# Minibinder variants against a Ralstonia signal peptide protein

Target, a signal peptide protein from Ralstonia: MKNTVIALSALLTGLFASAAHAAPDCVGTQKPFFEASEVKWEWNEGMKAYEHMVCGDAKTPGKPFVQMLKFPPNYAGKRHNHPIDRVVMVQGGKWISTTYDGPKGAAEEHVLTAGMQYYEPAYYDHSFMTGPEGAVIYVLGWSGPNTRLDPNYKHAD

Starting minibinder: MLVSEEEAIKHGQRIIQVVARILDNGDDDAEIERYTRVFAKLNIEDILKPKGIDAPVKVKVTSVRDEKAGEFPLVVKSKIGDEVLTLLLTVPLN

Folding the sequences together gives this model.
């Protein structure tokens, strides 16, 4: 005997939005582990890099964040600074952090590869380059906003 | 030669591509020269590494922006151990 009659009258109101920036809070999260397949790269035109927020929101004052950035090969970002302290941790590729010593200060390039990290003080000018494979970095901040400010040529006097 | 002629041509072509991209940043010419110096050094080191060559590499870059011609000529001089490689490159302006 066959029982194959299915009659459905369904109102399909499925509005599913997968927000690309819906990362958990870094503090008090109930999701302690993330799989590599959960990384969702979104192009950010202002940074000229792909971004994935591991936790938090890099724009919100007073909230910590962990941000992943994937930069294209042989790329250079111009001299700037941020109003927050940051830690940069290199996951892959070559990341060149350039620091400046005063208004006329010589640029000093620091080449970093996987497992290397450095502290980026608030308002200190820097620039960056990536090697032939590009670079993937983590940026950790204790507070937003992770915004780029115009160069501060006087901070190292 | 520690860098073959074929490798030097490809190296020069790669530098042209990098500089063309950097010109979009709006950096001044001194910063473009500095970026080019770093990229050129890293490229040469990548050429030497598979060959097992650990020669010191020093690069000097000079440029003369030519707005009327729409060009950004560069001289990239690389000292690779005791050898010198000079590239005369021309990059179109944006």
């Amino acid at each position: 005997m066959k029982n194959t009659v299915i009659a459905l009258s369904a109102l399909l109101t499925g509005l599913f939005a997968s927000a690309a920036h819906a990362a958990p809070d870094c503090v008090g999260t109930q999701k302690p582990f993330f799989e590599a397949s959960e990384v969702k790269w979104e192009w950010n035109e202002g940074m000229k890099a792909y971004e994935h927020m591991v936790c938090g929101d890099a724009k919100t004052p007073g909230k910590p964040f962990v941000q992943m950035l994937k930069f294209p090969p042989n790329y250079a970002g111009k001299r700037h600074n941020h109003p927050i302290d940051r830690v940069v941790m290199v996951q892959g590729g070559k990341w060149i952090s350039t620091t400046y010593d005063g208004p006329k200060g010589a640029a000093e390039e620091h080449v970093l590869t996987a497992g290397m990290q450095y502290y980026e003080p608030a308002y200190y000018d820097h620039s960056f380059m990536t090697g032939p494979e590009g670079a993937v970095i983590y940026v950790l901040g204790w507070s937003g906003p992770n915004t780029r400010l115009d160069p501060n040529y006087k901070h190292a006097d | 030669m520690l860098v073959s002629e074929e490798e030097a041509i490809k190296h020069g072509q790669r530098i042209i591509q990098v500089v063309a991209r950097i010109l979009d940043n709006g950096d001044d010419d001194a910063e473009i020269e500095r970026y080019t110096r770093v990229f050129a050094k890293l490229n040469i080191e990548d050429i030497l590494k598979p060959k097992g060559i650990d020669a010191p590499v020093k690069v000097k870059v000079t440029s003369v922006r030519d707005e009327k011609a729409g060009e950004f000529p560069l001289v990239v001089k690389s000292k690779i151990g005791d050898e010198v490689l000079t590239l005369l490159l021309t990059v179109p302006l944006n």

All structures and binding effects described here are computed predictions, and experiments might show something different.

Design 1. What does R14N+L42V do to the starting design? Binder R14 is in helix 1 and L42 in helix 2, and neither has contacts that can be assigned, because the start has no reliable placement on the target. Result: This design is expected to be a much stronger binder and becomes the running best. Binder N14 hydrogen-bonds to target N74 and rests against P132, while binder V42 nestles among target K94, I96 and V111. Shorter side chains may let both helices settle, though the two mutations cannot be credited separately.

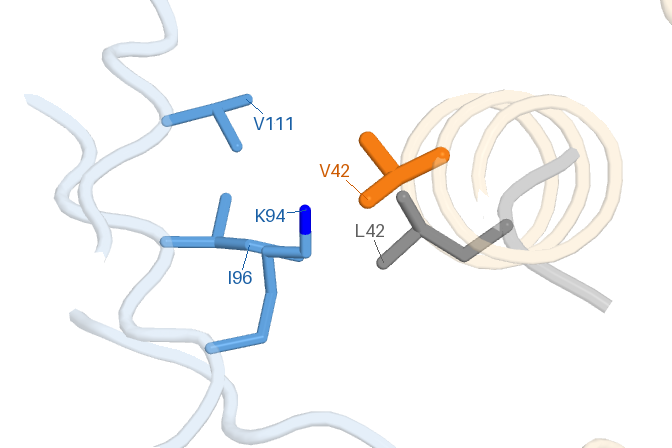
Binder L42V beside target K94, I96 and V111, with the old side chain gray, the new one orange and target residues blue. In every panel, a dashed line is a polar contact in that particular model; the description keeps to bonds found in a majority of the models.

Design 2. How does N25D+F39S+V42L compare with the running best? Binder N25, in helix 1, hydrogen-bonds to the target's A76 backbone and touches K78. In helix 2, F39 lies against target N74 and M129, and binder V42 against target K94, I96 and V111. Result: A much weaker binder is expected. The binder shifts, S39 only grazes target M129, and binder L42 misses target K94. Binder D25 stays with target K78. Losing the aromatic ring is a plausible cause, but the other mutations may contribute.

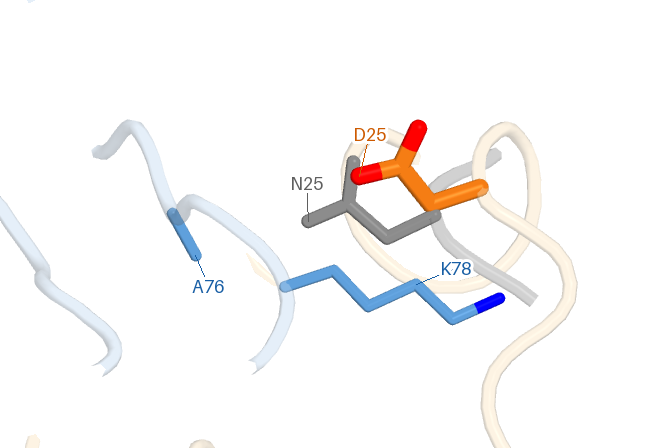
Binder N25D with target A76 and K78.

Design 3. What follows from N25Q+F39N, which lengthens the binder amide at target A76 and K78 and replaces the binder ring at target N74 and M129? Result: This variant is expected to be a much weaker binder, and it has no dependable bound arrangement. As in design 2, a small polar residue replaces binder F39, which suggests a need for hydrophobic bulk there, although position 25 also changes in both.

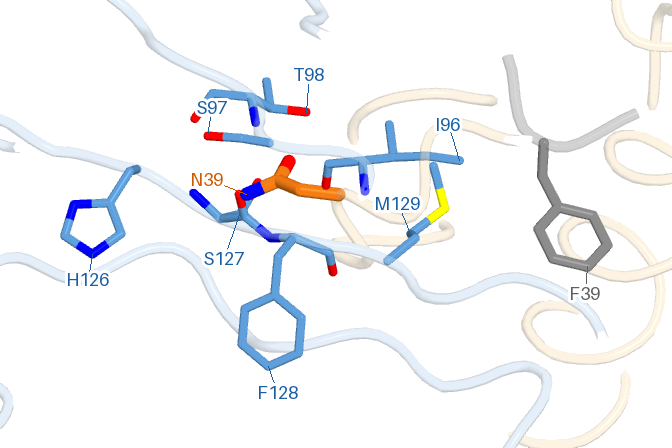
Binder F39N shown with target residues including I96, T98, F128 and M129.

Design 4. Binder Y35, in helix 2, hydrogen-bonds to target Y100 and S127 and leans on M129. What is the effect of Y35L? Result: The design is expected to be a stronger binder, and L35 is carried forward. Leucine gives up the hydrogen bonds but stays against target M129, and binder E31 now hydrogen-bonds to target Y100. An aliphatic chain may fit this spot more comfortably than the rigid tyrosine ring.

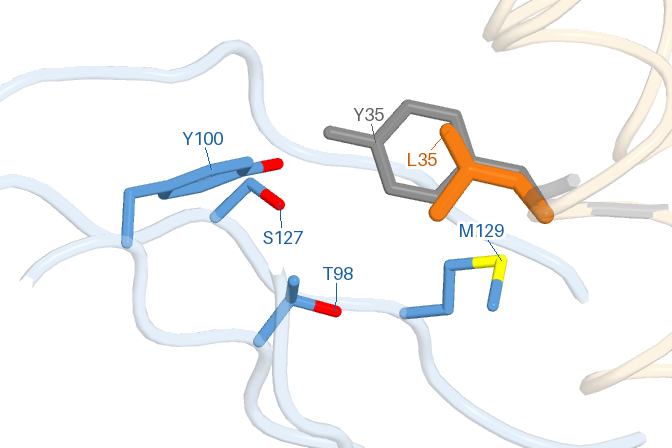
Binder Y35L with target T98, Y100, S127 and M129.

Design 5. How does N14E+R34P+V38A fare? Binder N14 contacts target N74 and P132. In helix 2, binder R34 forms a salt bridge with target E109, and binder V38 sits against target E109 and M129. Result: It is expected to be a much weaker binder, with no trustworthy position on the target. Proline cannot make the salt bridge and tends to disrupt helices, alanine offers less packing surface, and glutamate adds length and charge. Any of these could be responsible.

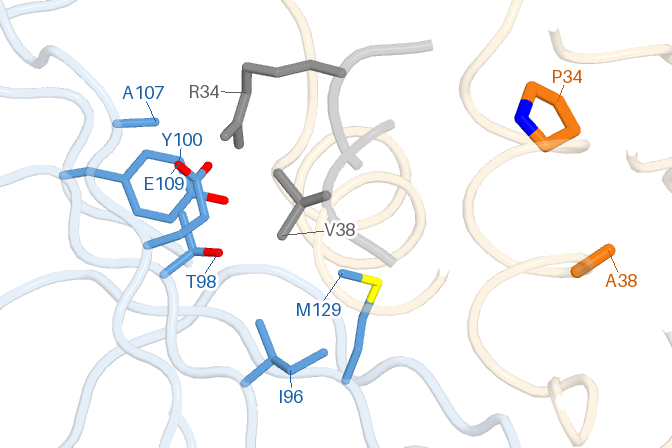
Binder V38A and R34P with target residues including A107, E109 and M129.

Design 6. What happens with N14F+I22W in helix 1, where binder N14 hydrogen-bonds to target N74 and binder I22 only brushes target A76 and M129? Result: The expectation is a much weaker binder, and its contacts cannot be assigned with confidence. Phenylalanine cannot reproduce the amide's hydrogen bond, and either aromatic side chain might crowd the target loop that runs along this helix.

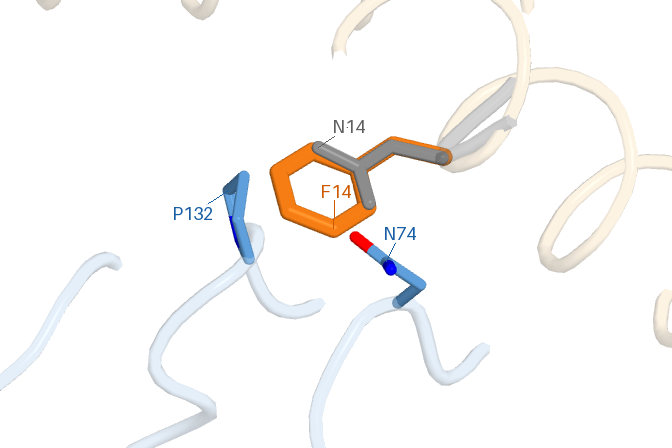
Binder N14F with target N74 and P132.

Design 7. Binder V18, in helix 1, rests against target N74 and M129. What does V18M do? Result: This mutation alone is expected to give a much weaker binder. M18 keeps target N74 but loses M129. Binder E31 also loses its hydrogen bond to target Y100, although binder I22 gains contact with target A76. The likely lesson is that shape matters here: methionine is hydrophobic too, yet it does not reproduce valine's packing.

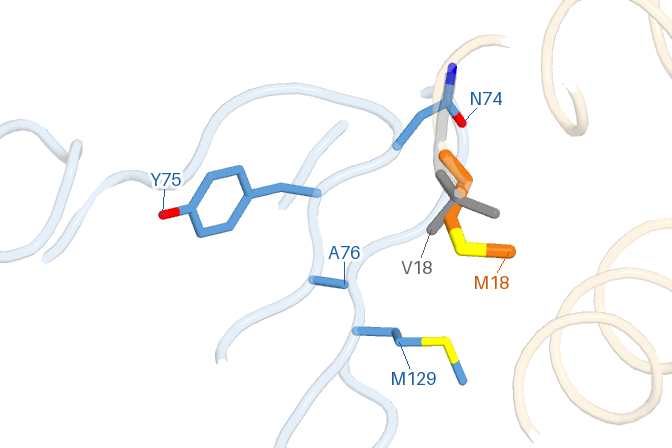
Binder V18M with target N74, Y75, A76 and M129.

Design 8. What comes of R21S+I22A+L35R? In helix 1, binder R21 lies against target Y75 and A76, and binder I22 skims target A76 and M129. Binder L35 touches target M129. Result: The design is expected to be a stronger binder, and all three mutations enter the running best. Binder S21 keeps the old packing and adds a hydrogen bond to the target's A76 backbone, while binder A22 makes little contact. Binder R35 lies along target A76 and M129 and hydrogen-bonds to the backbone of G77 and F128. Arginine's hydrocarbon stem and polar tip seem well matched to this site, though the gain belongs to the set.

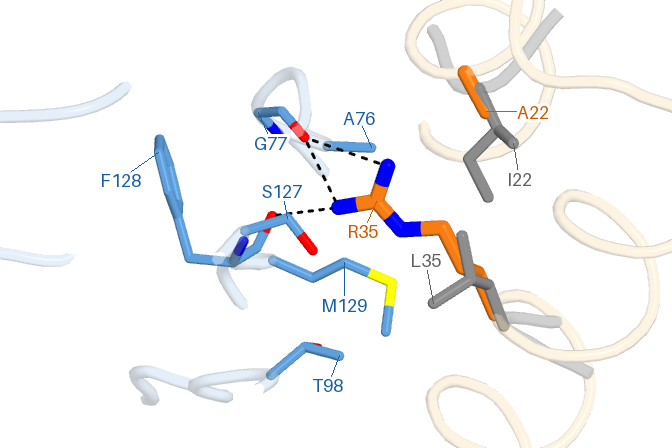
Binder L35R and I22A with target residues including A76, G77, F128 and M129.

Design 9. Binder N14 hydrogen-bonds to target N74, and binder R35 to the target backbone at G77 and F128. How does N14D+R35K compare? Result: It is expected to be about as strong a binder, so the running best stands. Binder D14 preserves the asparagine's contacts, probably because it is similarly short and polar. Binder K35 keeps target G77 and M129 but loses F128 and A76. Some packing disappears elsewhere, perhaps offset by new hydrogen bonds from binder N25 to target Y75 and from binder R34 to target Y100.

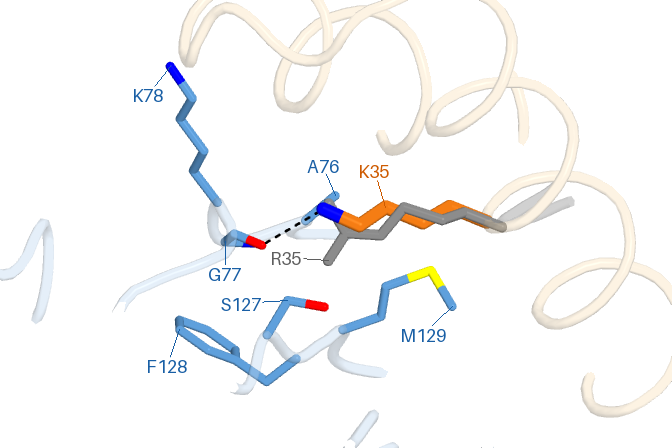
Binder R35K with target residues including A76, G77, F128 and M129.

Design 10. What is the effect of F39L, which swaps the binder ring lying against target N74 and M129 for an aliphatic side chain? Result: The variant is expected to be a much weaker binder. L39 still touches target M129 but no longer reaches N74. With the position tested on its own, hydrophobicity appears insufficient, and phenylalanine's size or flat shape probably matters.

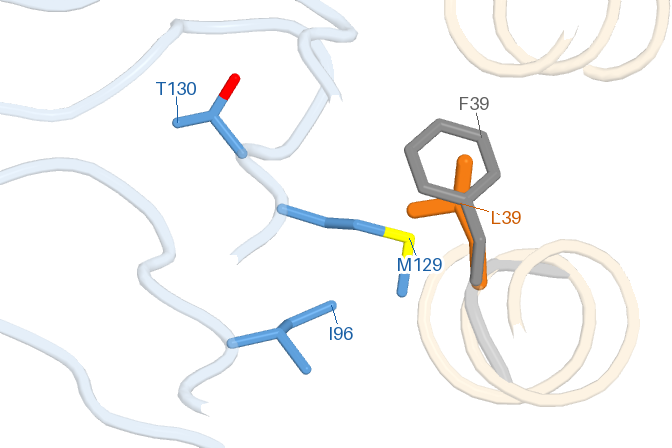
Binder F39L with target I96, M129 and T130.

Design 11. How does S21K+R35K fare? Binder S21 touches target Y75 and hydrogen-bonds to the A76 backbone, while binder R35 bonds to the target backbone at G77 and F128. Result: A weaker binder is expected. Binder K21 keeps its packing without the hydrogen bond, and binder K35 again misses target F128. New contacts from binder N25 and R34 apparently do not compensate. Since R35K is tolerated in design 9, suspicion falls on S21K or on the combined loss of backbone bonds.

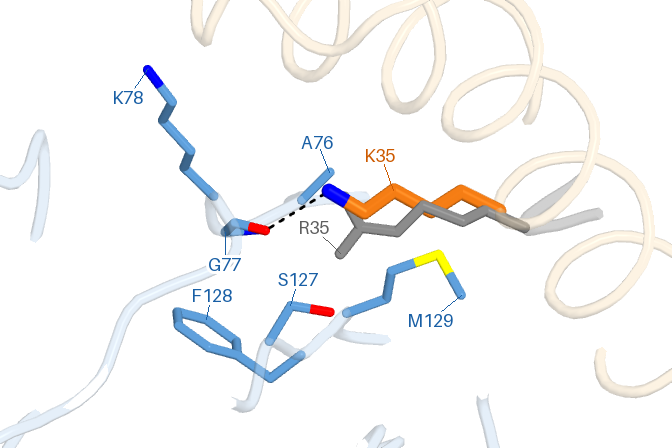
Binder R35K shown with target residues including G77, K78, F128 and M129.

Design 12. What does E31W+N43I do in helix 2, where binder E31 now only grazes target Y100 and binder N43 rests on target P132? Result: The design is expected to be a comparable binder and is not carried forward. Binder W31 spreads over target T98, Y100 and A107, binder I43 keeps target P132, and binder R34 gains a hydrogen bond to the target's A107 backbone. The contacts do not explain why these additions bring no predicted gain.

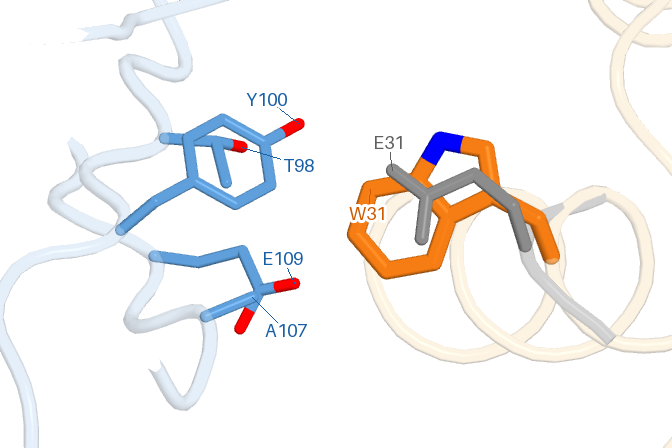
Binder E31W with target T98, Y100, A107 and E109.

Design 13. Binder R35 lies along target A76 and M129 and bonds to the backbone of G77 and F128. What happens with R35G? Result: It is expected to be a much weaker binder, for which no reliable complex emerges. Glycine removes the whole side chain and also tends to destabilize helices, so lost contacts and a looser helix 2 may both play a part.

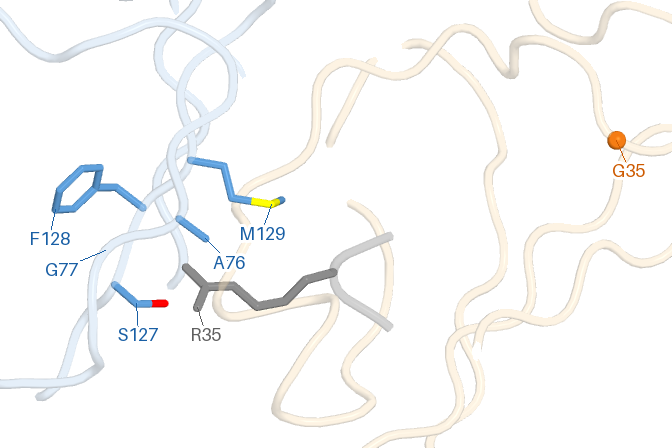
Binder R35G with target A76, G77, S127, F128 and M129.

Design 14. What follows from N14L+D46W? Binder N14 hydrogen-bonds to target N74, and binder D46, in helix 2, forms a salt bridge with target K94. Result: This pair is expected to make a much weaker binder, and its placement is uncertain. Neither replacement can supply the original polar interaction. The outcome fits a preference for a short polar residue at position 14, but the lost salt bridge or tryptophan's bulk could matter as much.

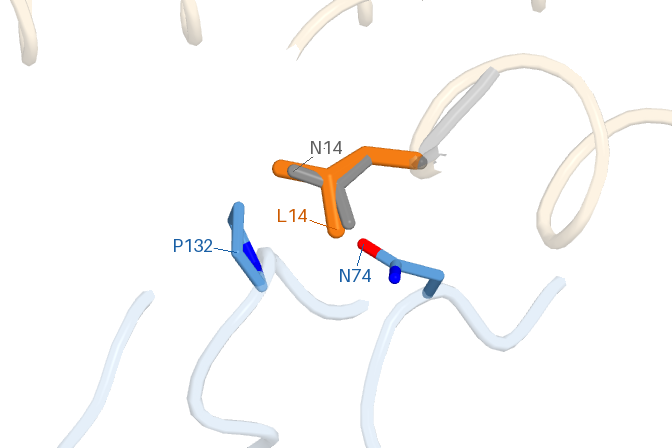
Binder N14L with target N74 and P132.

Design 15. Binder N25 bonds to the target's A76 backbone and touches K78, while binder R34 touches target A107 and pairs with E109. How does N25Y+R34A compare? Result: The design is expected to be a weaker binder. It sits differently, with binder Y25 against target Y75 and K78 and hydrogen-bonded to Y75 and the M47 backbone. Binder A34 has no lasting contact. The tyrosine's new interactions may not repay the loss of the salt bridge and the bond to target A76.

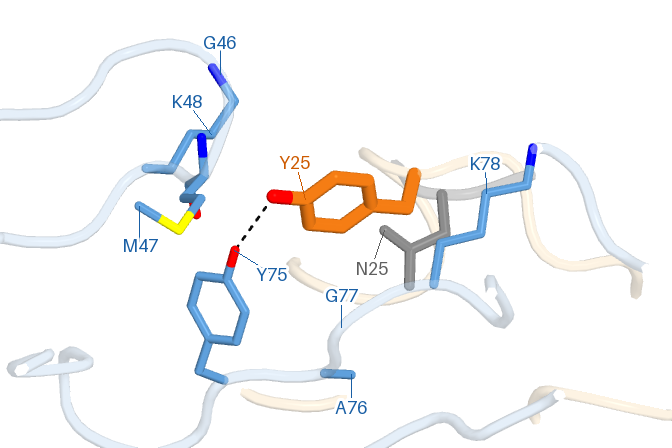
Binder N25Y with target residues including M47, Y75, A76 and K78.

Design 16. What does N43I do alone, given that binder N43 rests on target P132? Result: A binder of about the same strength is expected, and the running best is unchanged. I43 touches the same proline. Together with design 12, this suggests that the contact is served equally well by a polar or a hydrophobic side chain of this size.

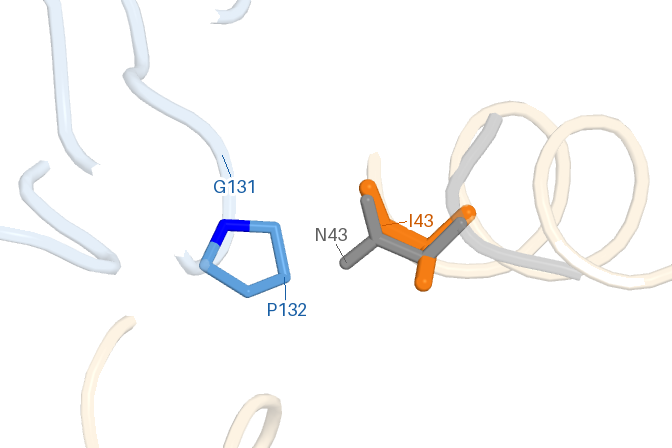
Binder N43I with target G131 and P132.

Design 17. How does G12E+V18Q+D82E fare? Binder V18 lies against target N74 and M129, whereas binder G12, in helix 1, and D82, in a loop, have no persistent target contact. Result: It is expected to be a similarly strong binder and is not adopted. Binder E12 and E82 stay out of the interface, and Q18 touches both target N74 and M129. Glutamine is about as long as methionine, so design 7 more likely reflects lost contacts than length alone.

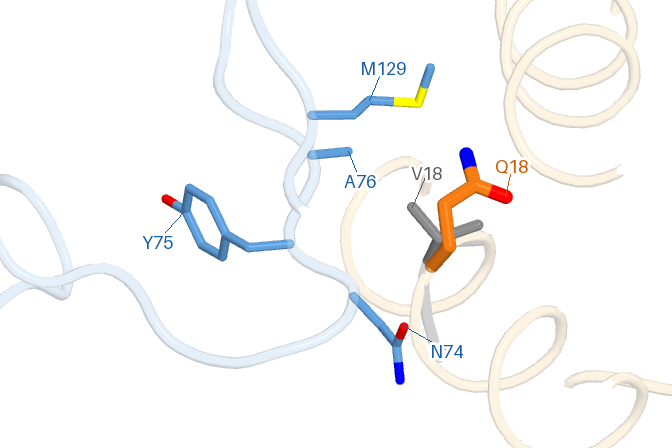
Binder V18Q with target N74, Y75, A76 and M129.

Design 18. What comes of V18M+R34L+V38W? Binder V18 touches target N74 and M129, binder R34 pairs with target E109, and binder V38 sits against target E109 and M129. Result: The variant is expected to be a much weaker binder, with no convincing bound position. V18M is already unfavorable alone in design 7. Removing the salt bridge and putting tryptophan in valine's space may add to the cost, but their shares are unknown.

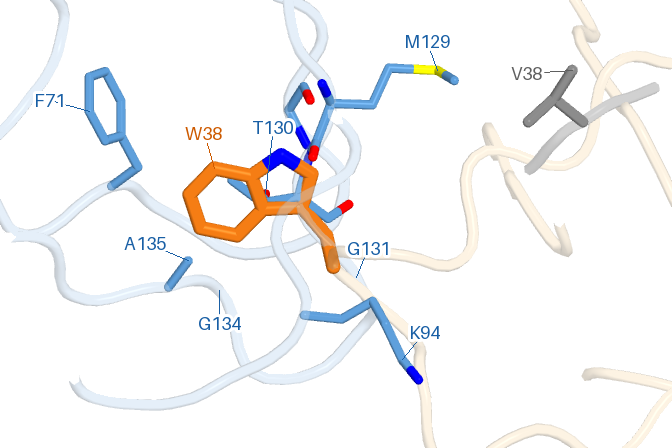
Binder V38W shown with target residues including F71, Y75, K94 and M129.

The best design overall is design 8, which differs from the start by R14N+R21S+I22A+Y35R+L42V and is expected to be a much stronger binder than the start.

Its sequence: MLVSEEEAIKHGQNIIQVVASALDNGDDDAEIERRTRVFAKVNIEDILKPKGIDAPVKVKVTSVRDEKAGEFPLVVKSKIGDEVLTLLLTVPLN

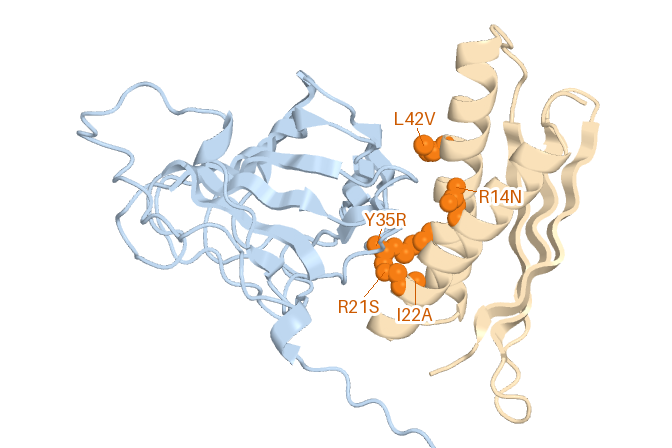
The whole final complex, with the target pale blue, the binder pale orange and the side chains that differ from the start as orange spheres.

The predictions favor a binder that gathers V18, V38, F39 and the stem of R35 around target M129. Single mutations give the clearest evidence. Binder position 39 favors phenylalanine, with even leucine falling far short. Position 18 accepts valine or glutamine, both of which reach target N74 and M129. Position 35 favors an aliphatic stretch, and arginine adds a tip that bonds to the target backbone. Small valines at binder positions 38 and 42 complete the packing, though these are tested only in combinations.

Around this core, the favored designs use short polar side chains on helix 1: asparagine or aspartate at position 14 for target N74, and serine at 21 and asparagine at 25 for the target's A76 backbone. Binder Q17 also bonds to target N74 but is never varied. On helix 2, binder R34 and D46 complement the charges of target E109 and K94, respectively. Binder positions 12, 31, 43 and 82 tolerate the replacements tried, without predicted benefit.

The predictions argue against methionine at binder position 18, glycine at 35 and smaller residues at 39. Less certainly, because the evidence comes from combined mutations, they also disfavor long or hydrophobic residues at 14, lysine at 21 and the removal of either salt bridge.